# Fitting an antibody to a DUF1636 protein

The starting design is an antibody Fv that sits across a helix of its target, a DUF1636 domain-containing protein from Rhodobacterales, and reaches a neighboring strand.

Target: MTNTPELRLLVCSTCRRECGSALEEAARVQVALAAAGIMAQVGEFACFGGCETPISIAVQAEGRASYVFSDLPPDWPEGDIAAFCRLYLDTPAGWIEDARPAGEIRFHLRARVPSLTKCD

Starting design: VH: EVQLVESGGGLIQPGGSLRLSCSASEFTIRDYFMTWVRQAPGKGLEWVSIILESGYTYYADSVKGRFSISRDDSRNTLYLQMNSLRAEDTAVYYCARAQFSSFDKFLTVYLDIWGQGTMVTVSS VL: QSALTQPPSASGSPGQSVTISCTGTRSNIGGYNLVSWYQQHPGKAPKLIISEDSKRPSGVPARFSGSKSGNRASLTVSGLQTEDEADYYCSSLTVSSISAVFGTGTKVTVL

In silico complex, binder last:
């Protein structure tokens, strides 16, 4: 159907980890999202400003709000991120008002920024 | 020299098991994503399995549940345990070192070092 | 996505140029995944010749070049030499089995 990624997910490359790396986490989440039927472009990005509460990620898509999460556990790629991304894609403009379907990741929200084309 | 050497291939009957080994020299396998890729006689390349730095593993659907990738960091050796072998598993098996693009935004994998391959023949 | 489509064969005389196409979809090549190319001589292991759409690893001759536009990647071998006779595979590989994709392969013959 669509021939482009539905969303972009960026993993903070400078957040401290006891083991693994941002690239390892990017690979793991790409697999998890693919298993949920979500086509995502996944990569890493230096510092989101949340180094005190590692691990941080951002989720974006054209015409949708941007979300930053922090203080994620080491197993975050296999956690609720897929449920969040599904809710995000199913929500107009990605502006989620009821995040309960996304599970525990909702407690890690650091920032939510509306898209350029819609600000309510 | 940076090198990968596979071993353990051979002739096996359907339903049998075989373990392939891949020894690495002049680099540490734990620092990389490591892969197995196979090539049936006269056919193209098919990705089989990958193991990540912390030991997470993934498999092609055709081998999931039957094959197991692992490594022994103290021996700097990658393994592929193959169970419940079928005729369609007949191939040359290569181990390969994955490199990845470390751009700020996107992850892609390419295979920069390949072993010579070891032949697995599954035949009754 | 399934295999990337390549022509089964291509040929040229010594000194000529040959271009091999690798056609995918926006979900792999046409999106943001980078393309790599591998050369395989008969009875030998594949060898990386182009990474990240157009980068040549150390030791790969400058006559090999890669490009990508839309859903299509291309490998060009200019100044063909007899040792360039081999099979060539493109790849847009990721960790996920859904996106682990090799091309169908192209046999290059030097006439």

Antibody residues are labelled VH or VL and numbered sequentially along each chain. VH Phe33, Phe100 and Leu107 cover a nonpolar patch formed by target Leu23, Ala26 and Ala27. CDR-H2 hydrogen-bonds to target Glu24 and Arg28, while CDR-L3 rests against target Val31.

All structures and binding effects here are computed, reflecting a prediction model's judgment of the interface rather than any measurement.

## The helix and its neighboring strand

Q: Step 1 combines VH Leu52→Lys, Ser102→Lys and Asp104→Glu with VL Arg26→His. Of these, only VH Leu52 makes substantial contact, with target Glu24 and Arg28. What happens?

A: Predicted binding is greatly reduced, and the starting design remains the baseline. No reliable pose emerges, so contacts cannot show which change is responsible.

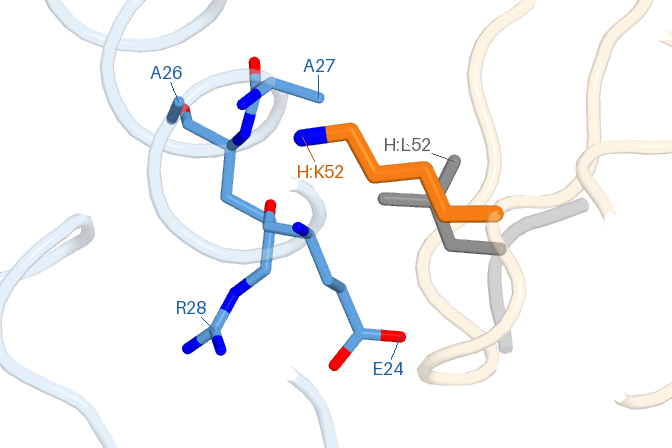
VH Leu52→Lys overlaid on the earlier pose near target Glu24 and Arg28, with the old side chain gray, the new one orange and target residues blue. The close-ups each come from a single predicted structure, whose polar contacts are dashed; a bond that most other predictions lack is treated as absent in the text.

Q: VH Phe100 lies against target Leu23. What does VH Phe100→Leu do alone in step 2?

A: It ranks higher and becomes the baseline. Leucine keeps that contact, and VH Phe106 gains one with target Ala40. A smaller nonpolar side chain may let the loop settle more comfortably.

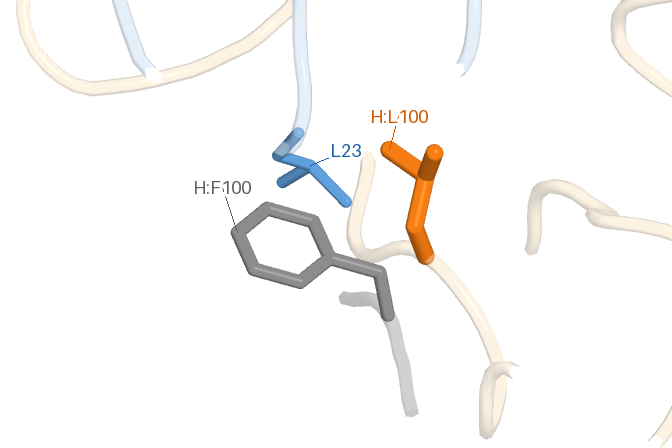
VH Phe100→Leu beside target Leu23.

Q: Step 3 makes VH Tyr56→His, VH Phe106→Thr and VL Leu93→Tyr. The old tyrosine meets target Arg28, the phenylalanine spans target Asn3, Pro5 and Met39 through Gln41, and the leucine has no stable contact. How does it fare?

A: Predicted binding improves, and all three carry forward. VH His56 stays against target Arg28, while VH Thr106 and VL Tyr93 only graze the target. VH Lys105 now meets target Gln41, and VL Ile98 meets target Ala27 and Arg28, though some packing and hydrogen bonds disappear elsewhere. Removing the phenylalanine ring may let the loops reseat, but this step does not isolate it.

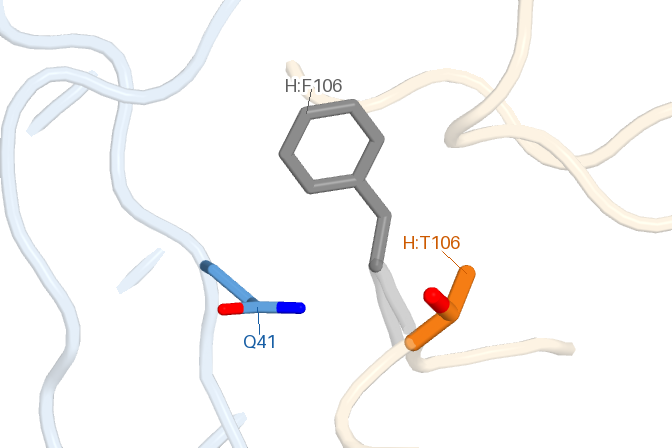
VH Phe106→Thr near target Gln41, with the old binder overlaid on the new pose.

Q: Step 4 tries VH Glu53→Pro, Leu100→Phe and Leu107→Val with VL Ile98→Tyr. VH Glu53 hydrogen-bonds to target Ser21 and Glu24, and the others line the target helix from Leu23 to Val31. What is the effect?

A: The predicted effect is strongly negative, with no dependable pose. Proline may disrupt backbone hydrogen bonding, and the set also reverses step 2.

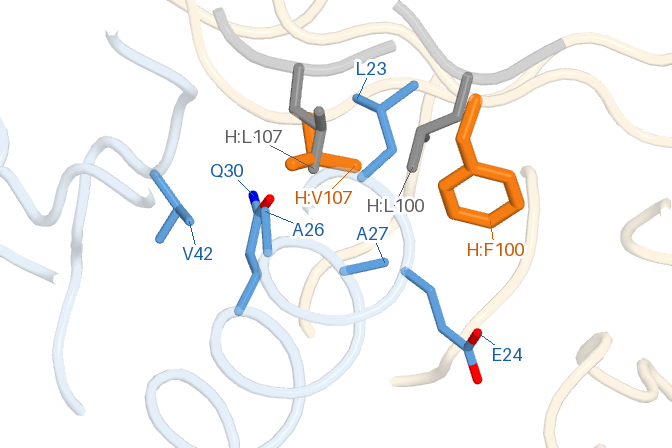
VH Leu107→Val and Leu100→Phe near target Leu23, Ala26, Ala27 and Val42.

## The polar edge and the target's N-terminus

Q: Step 5 brings VH Phe33→His, Ser54→Lys and Leu100→Trp, plus VL Ser27→Leu. VH Phe33 packs against target Glu24, VH Ser54 hydrogen-bonds to it, VH Leu100 meets target Leu23, and VL Ser27 brushes target Asn3. Where does this rank?

A: Far lower, and the antibody cannot be placed reliably. Lysine complements glutamate in charge, but may be too long to reproduce serine's close hydrogen bond.

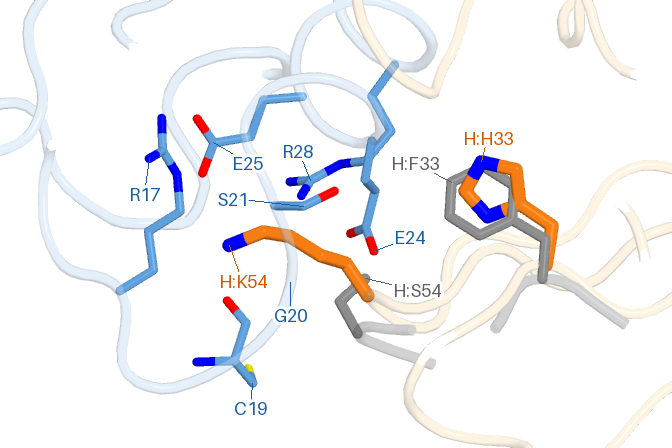
VH Ser54→Lys and Phe33→His overlaid on the earlier pose near target Gly20, Ser21 and Glu24.

Q: Step 6 makes VL Arg26→Lys, Tyr93→Phe and Ser96→Pro. The old residues only skim target Asn3, Ala27, Gln30 and Val31. How does the calculation respond?

A: It strongly disfavors the set. VL Lys26 gains packing and a backbone hydrogen bond with target Asn3, but VL Tyr32 loses its packing there. VH Lys105 and Leu107 also lose theirs with target Gln41 and Val42, which may outweigh the gain.

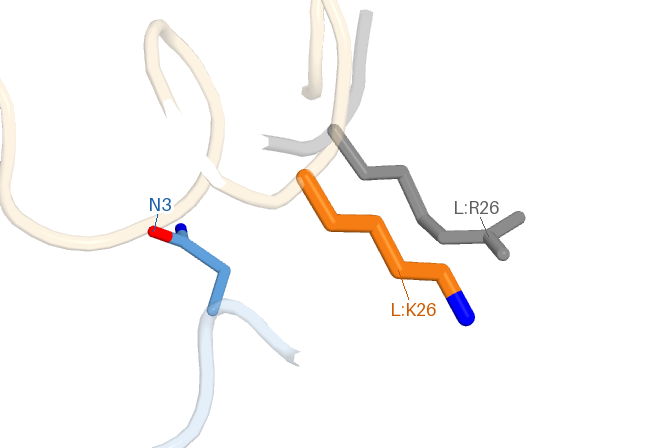
VL Arg26→Lys beside target Asn3.

Q: Step 7 pairs VH Ser54→Arg and Leu107→Met with VL Ser27→Thr and Ile98→Phe. The old VH residues engage target Glu24, Ala26, Ala27 and Val42. VL Ile98 covers target Ala27, Arg28 and Val31, while VL Ser27 is peripheral. What follows?

A: The variant is predicted to bind far worse, and its pose is uncertain. Extra bulk at VH 54 or VL 98 could crowd the helix.

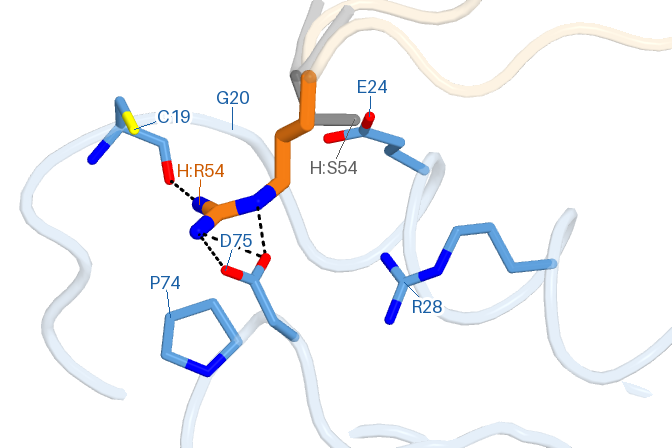
VH Ser54→Arg near target Gly20, Glu24 and Arg28.

Q: Step 8 tests VH Arg30→Tyr, VH Tyr58→Asn and VL Ser96→Leu. VH Tyr58 rests on target Val31, and the other two lightly touch target Cys19 and Val31. Does the ranking move?

A: It falls sharply, leaving no trustworthy pose. Losing the aromatic cover over target Val31 is one possible cause.

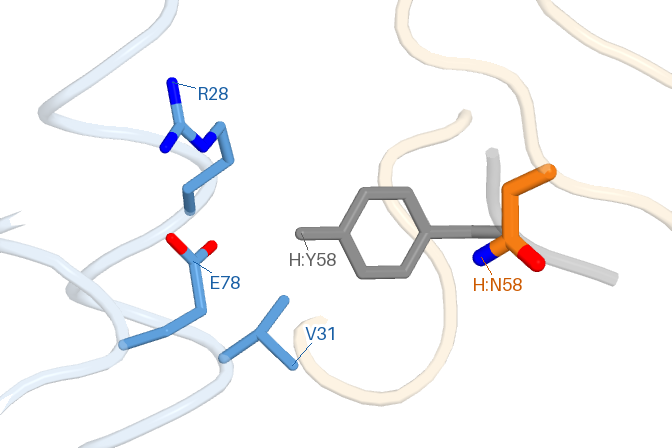
VH Tyr58→Asn near target Arg28, Val31 and Glu78.

Q: Step 9 introduces VH Leu52→Tyr and Ser101→Thr with VL Arg26→Glu and Tyr93→Asp. Only VH Leu52 is closely packed, against target Glu24 and Arg28. What is the result?

A: Predicted binding drops steeply, so the step 3 design remains the baseline. The pose is unresolved, though crowding from tyrosine or the added negative charges might contribute.

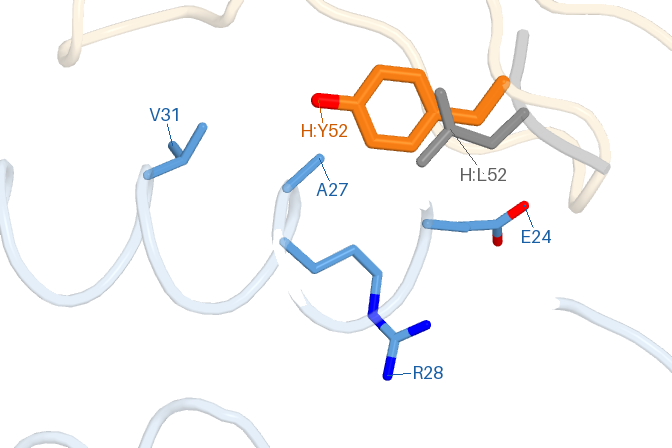
VH Leu52→Tyr near target Glu24, Ala27, Arg28 and Val31.

## The nonpolar patch and its borders

Q: Step 10 combines VH Ser102→Ile and Leu107→Met with VL Asp53→Val and Val95→Ile. VH Leu107 sits on target Ala26, Ala27 and Val42. VH Ser102 and VL Val95 make glancing contacts, and VL Asp53 makes no lasting one. How does it compare?

A: The calculation favors it, making it the new baseline. VH Ile102 packs against target Leu23, Val42 and Gly43, and VH Met107 covers target Leu23, Ala26 and Ala27. VL Ile95 meets target Gln30, while VL Val53 stays uninvolved. VL Ile29 gains target Met39 as VL Tyr32 loses target Asn3 and Pro5. Fuller nonpolar packing between helix and strand plausibly helps, although no single change can take the credit.

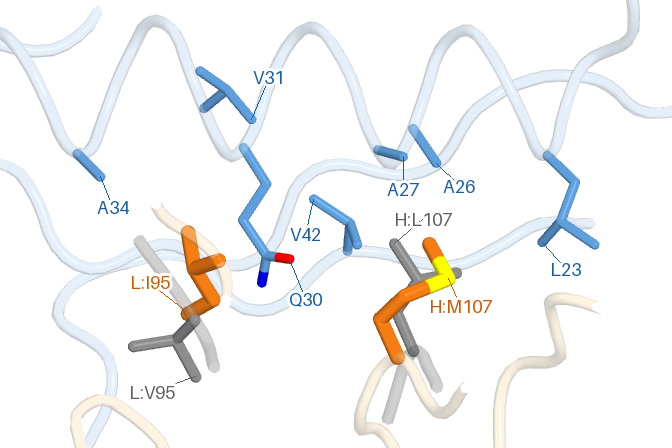
VH Leu107→Met and VL Val95→Ile near target Leu23, Ala26, Ala27 and Gln30.

Q: Step 11 makes VH Leu52→Val with VL Ile29→Asp, Ile95→Thr and Ser96→Arg. In order, the old residues touch target Glu24 and Arg28; Pro5 and Met39; Gln30; and, faintly, Val31. What happens?

A: Predicted binding is essentially unchanged, and the baseline stays. VH Val52 keeps only target Glu24, VL Asp29 disengages, and VL Thr95 and Arg96 keep their predecessors' contacts. A new hydrogen bond from VH Glu53 to the backbone of target Ser21 may offset the losses.

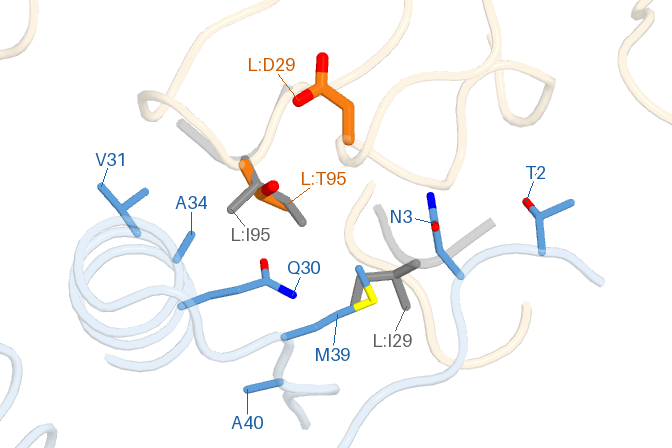
VL Ile95→Thr and Ile29→Asp near target Asn3, Gln30 and Met39.

Q: Step 12 tries VH Leu52→Pro and Tyr58→Leu with VL Gly30→Ser and Ile95→Met. VH Leu52 contacts target Glu24 and Arg28, VL Ile95 contacts target Gln30, and the others just brush the surface. Where does it land?

A: Far below the baseline, without a reliable pose. Proline may distort CDR-H2, but the other changes could also matter.

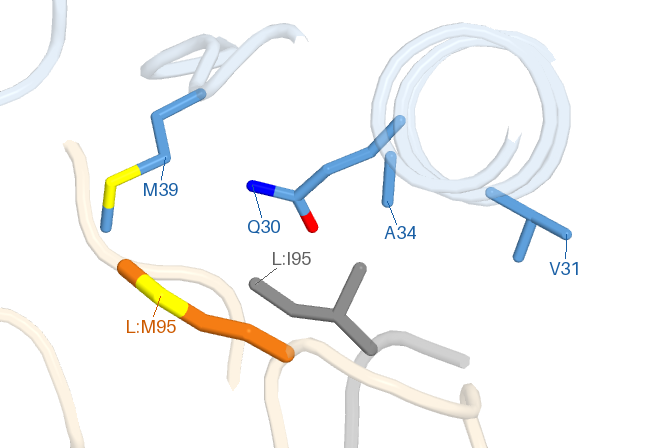
VL Ile95→Met overlaid on the earlier pose near target Gln30, Val31, Ala34 and Met39.

Q: Step 13 makes VH His56→Glu, Leu100→Ile and Ile102→Leu with VL Tyr93→Leu. VH His56 packs and hydrogen-bonds with target Arg28, VH Ile102 bridges target Leu23 and Val42, and the others now touch only lightly. What is predicted?

A: Much weaker binding is predicted, with no settled pose. Altered branching may spoil the nonpolar fit, and glutamate's charge may not make up for histidine's ring.

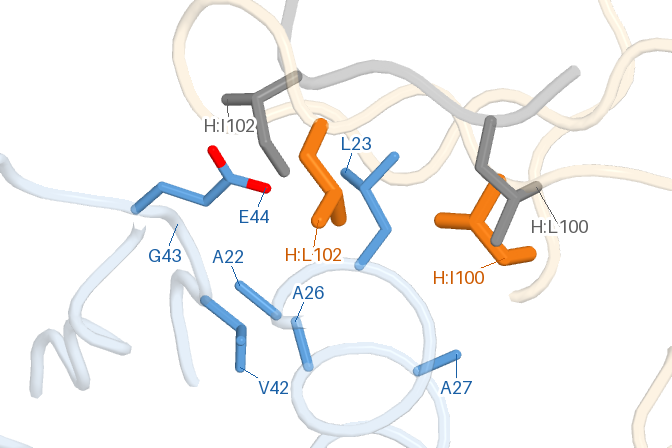
VH Ile102→Leu and Leu100→Ile near target Leu23, Ala27, Val42 and Gly43.

Q: VH Thr106 has no persistent target contact in the baseline. What does restoring the original residue, VH Thr106→Phe, do in step 14?

A: The design ranks far lower, so threonine stays. Yet the ring packs against target Pro5 and Gln41, and target Val42 gains a backbone hydrogen bond with VH Lys105 and packing with VH Met107. VL Ile29 loses target Met39. These contacts do not readily explain so large a drop, though the ring may strain neighboring loops.

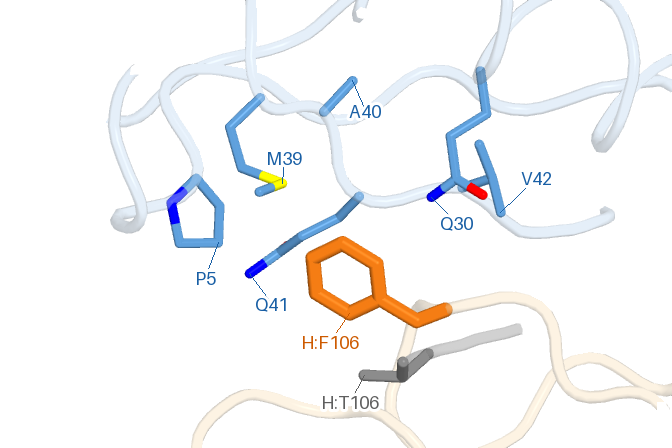
VH Thr106→Phe near target Pro5, Met39, Gln41 and Val42.

## The whole interface

The best design comes from step 10 and ranks far above the start, with a confidently predicted interface. It carries VH Tyr56→His, Phe100→Leu, Ser102→Ile, Phe106→Thr and Leu107→Met, plus VL Asp53→Val, Leu93→Tyr and Val95→Ile.

Final design: VH: EVQLVESGGGLIQPGGSLRLSCSASEFTIRDYFMTWVRQAPGKGLEWVSIILESGHTYYADSVKGRFSISRDDSRNTLYLQMNSLRAEDTAVYYCARAQLSIFDKTMTVYLDIWGQGTMVTVSS VL: QSALTQPPSASGSPGQSVTISCTGTRSNIGGYNLVSWYQQHPGKAPKLIISEVSKRPSGVPARFSGSKSGNRASLTVSGLQTEDEADYYCSSYTISSISAVFGTGTKVTVL

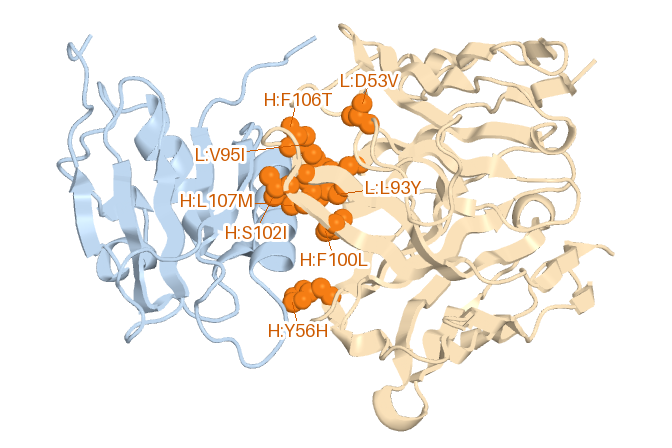
The final complex, with the target pale blue, the binder pale orange and side chains that differ from the start as orange spheres.

The predictions favor aliphatic side chains over the target's helix and strand: VH Ile102 and Met107 around target Leu23, and VL Ile98 over target Ala27, Arg28 and Val31. At the polar edge, they favor keeping small, hydrogen-bonding VH Ser54 beside target Glu24, supported by VH Phe33 and a modest nonpolar residue at VH 52, with the ring of VH His56 against target Arg28. VH Lys105 and VL Ile95 complete the rim at target Gln41 and Gln30.

The clearest preferences, each tested alone, are leucine over phenylalanine at VH 100 and threonine over phenylalanine at VH 106. Long basic residues at VH 54, aromatics at VL 98 and prolines in CDR-H2 also look worth avoiding, though they appear only alongside other changes.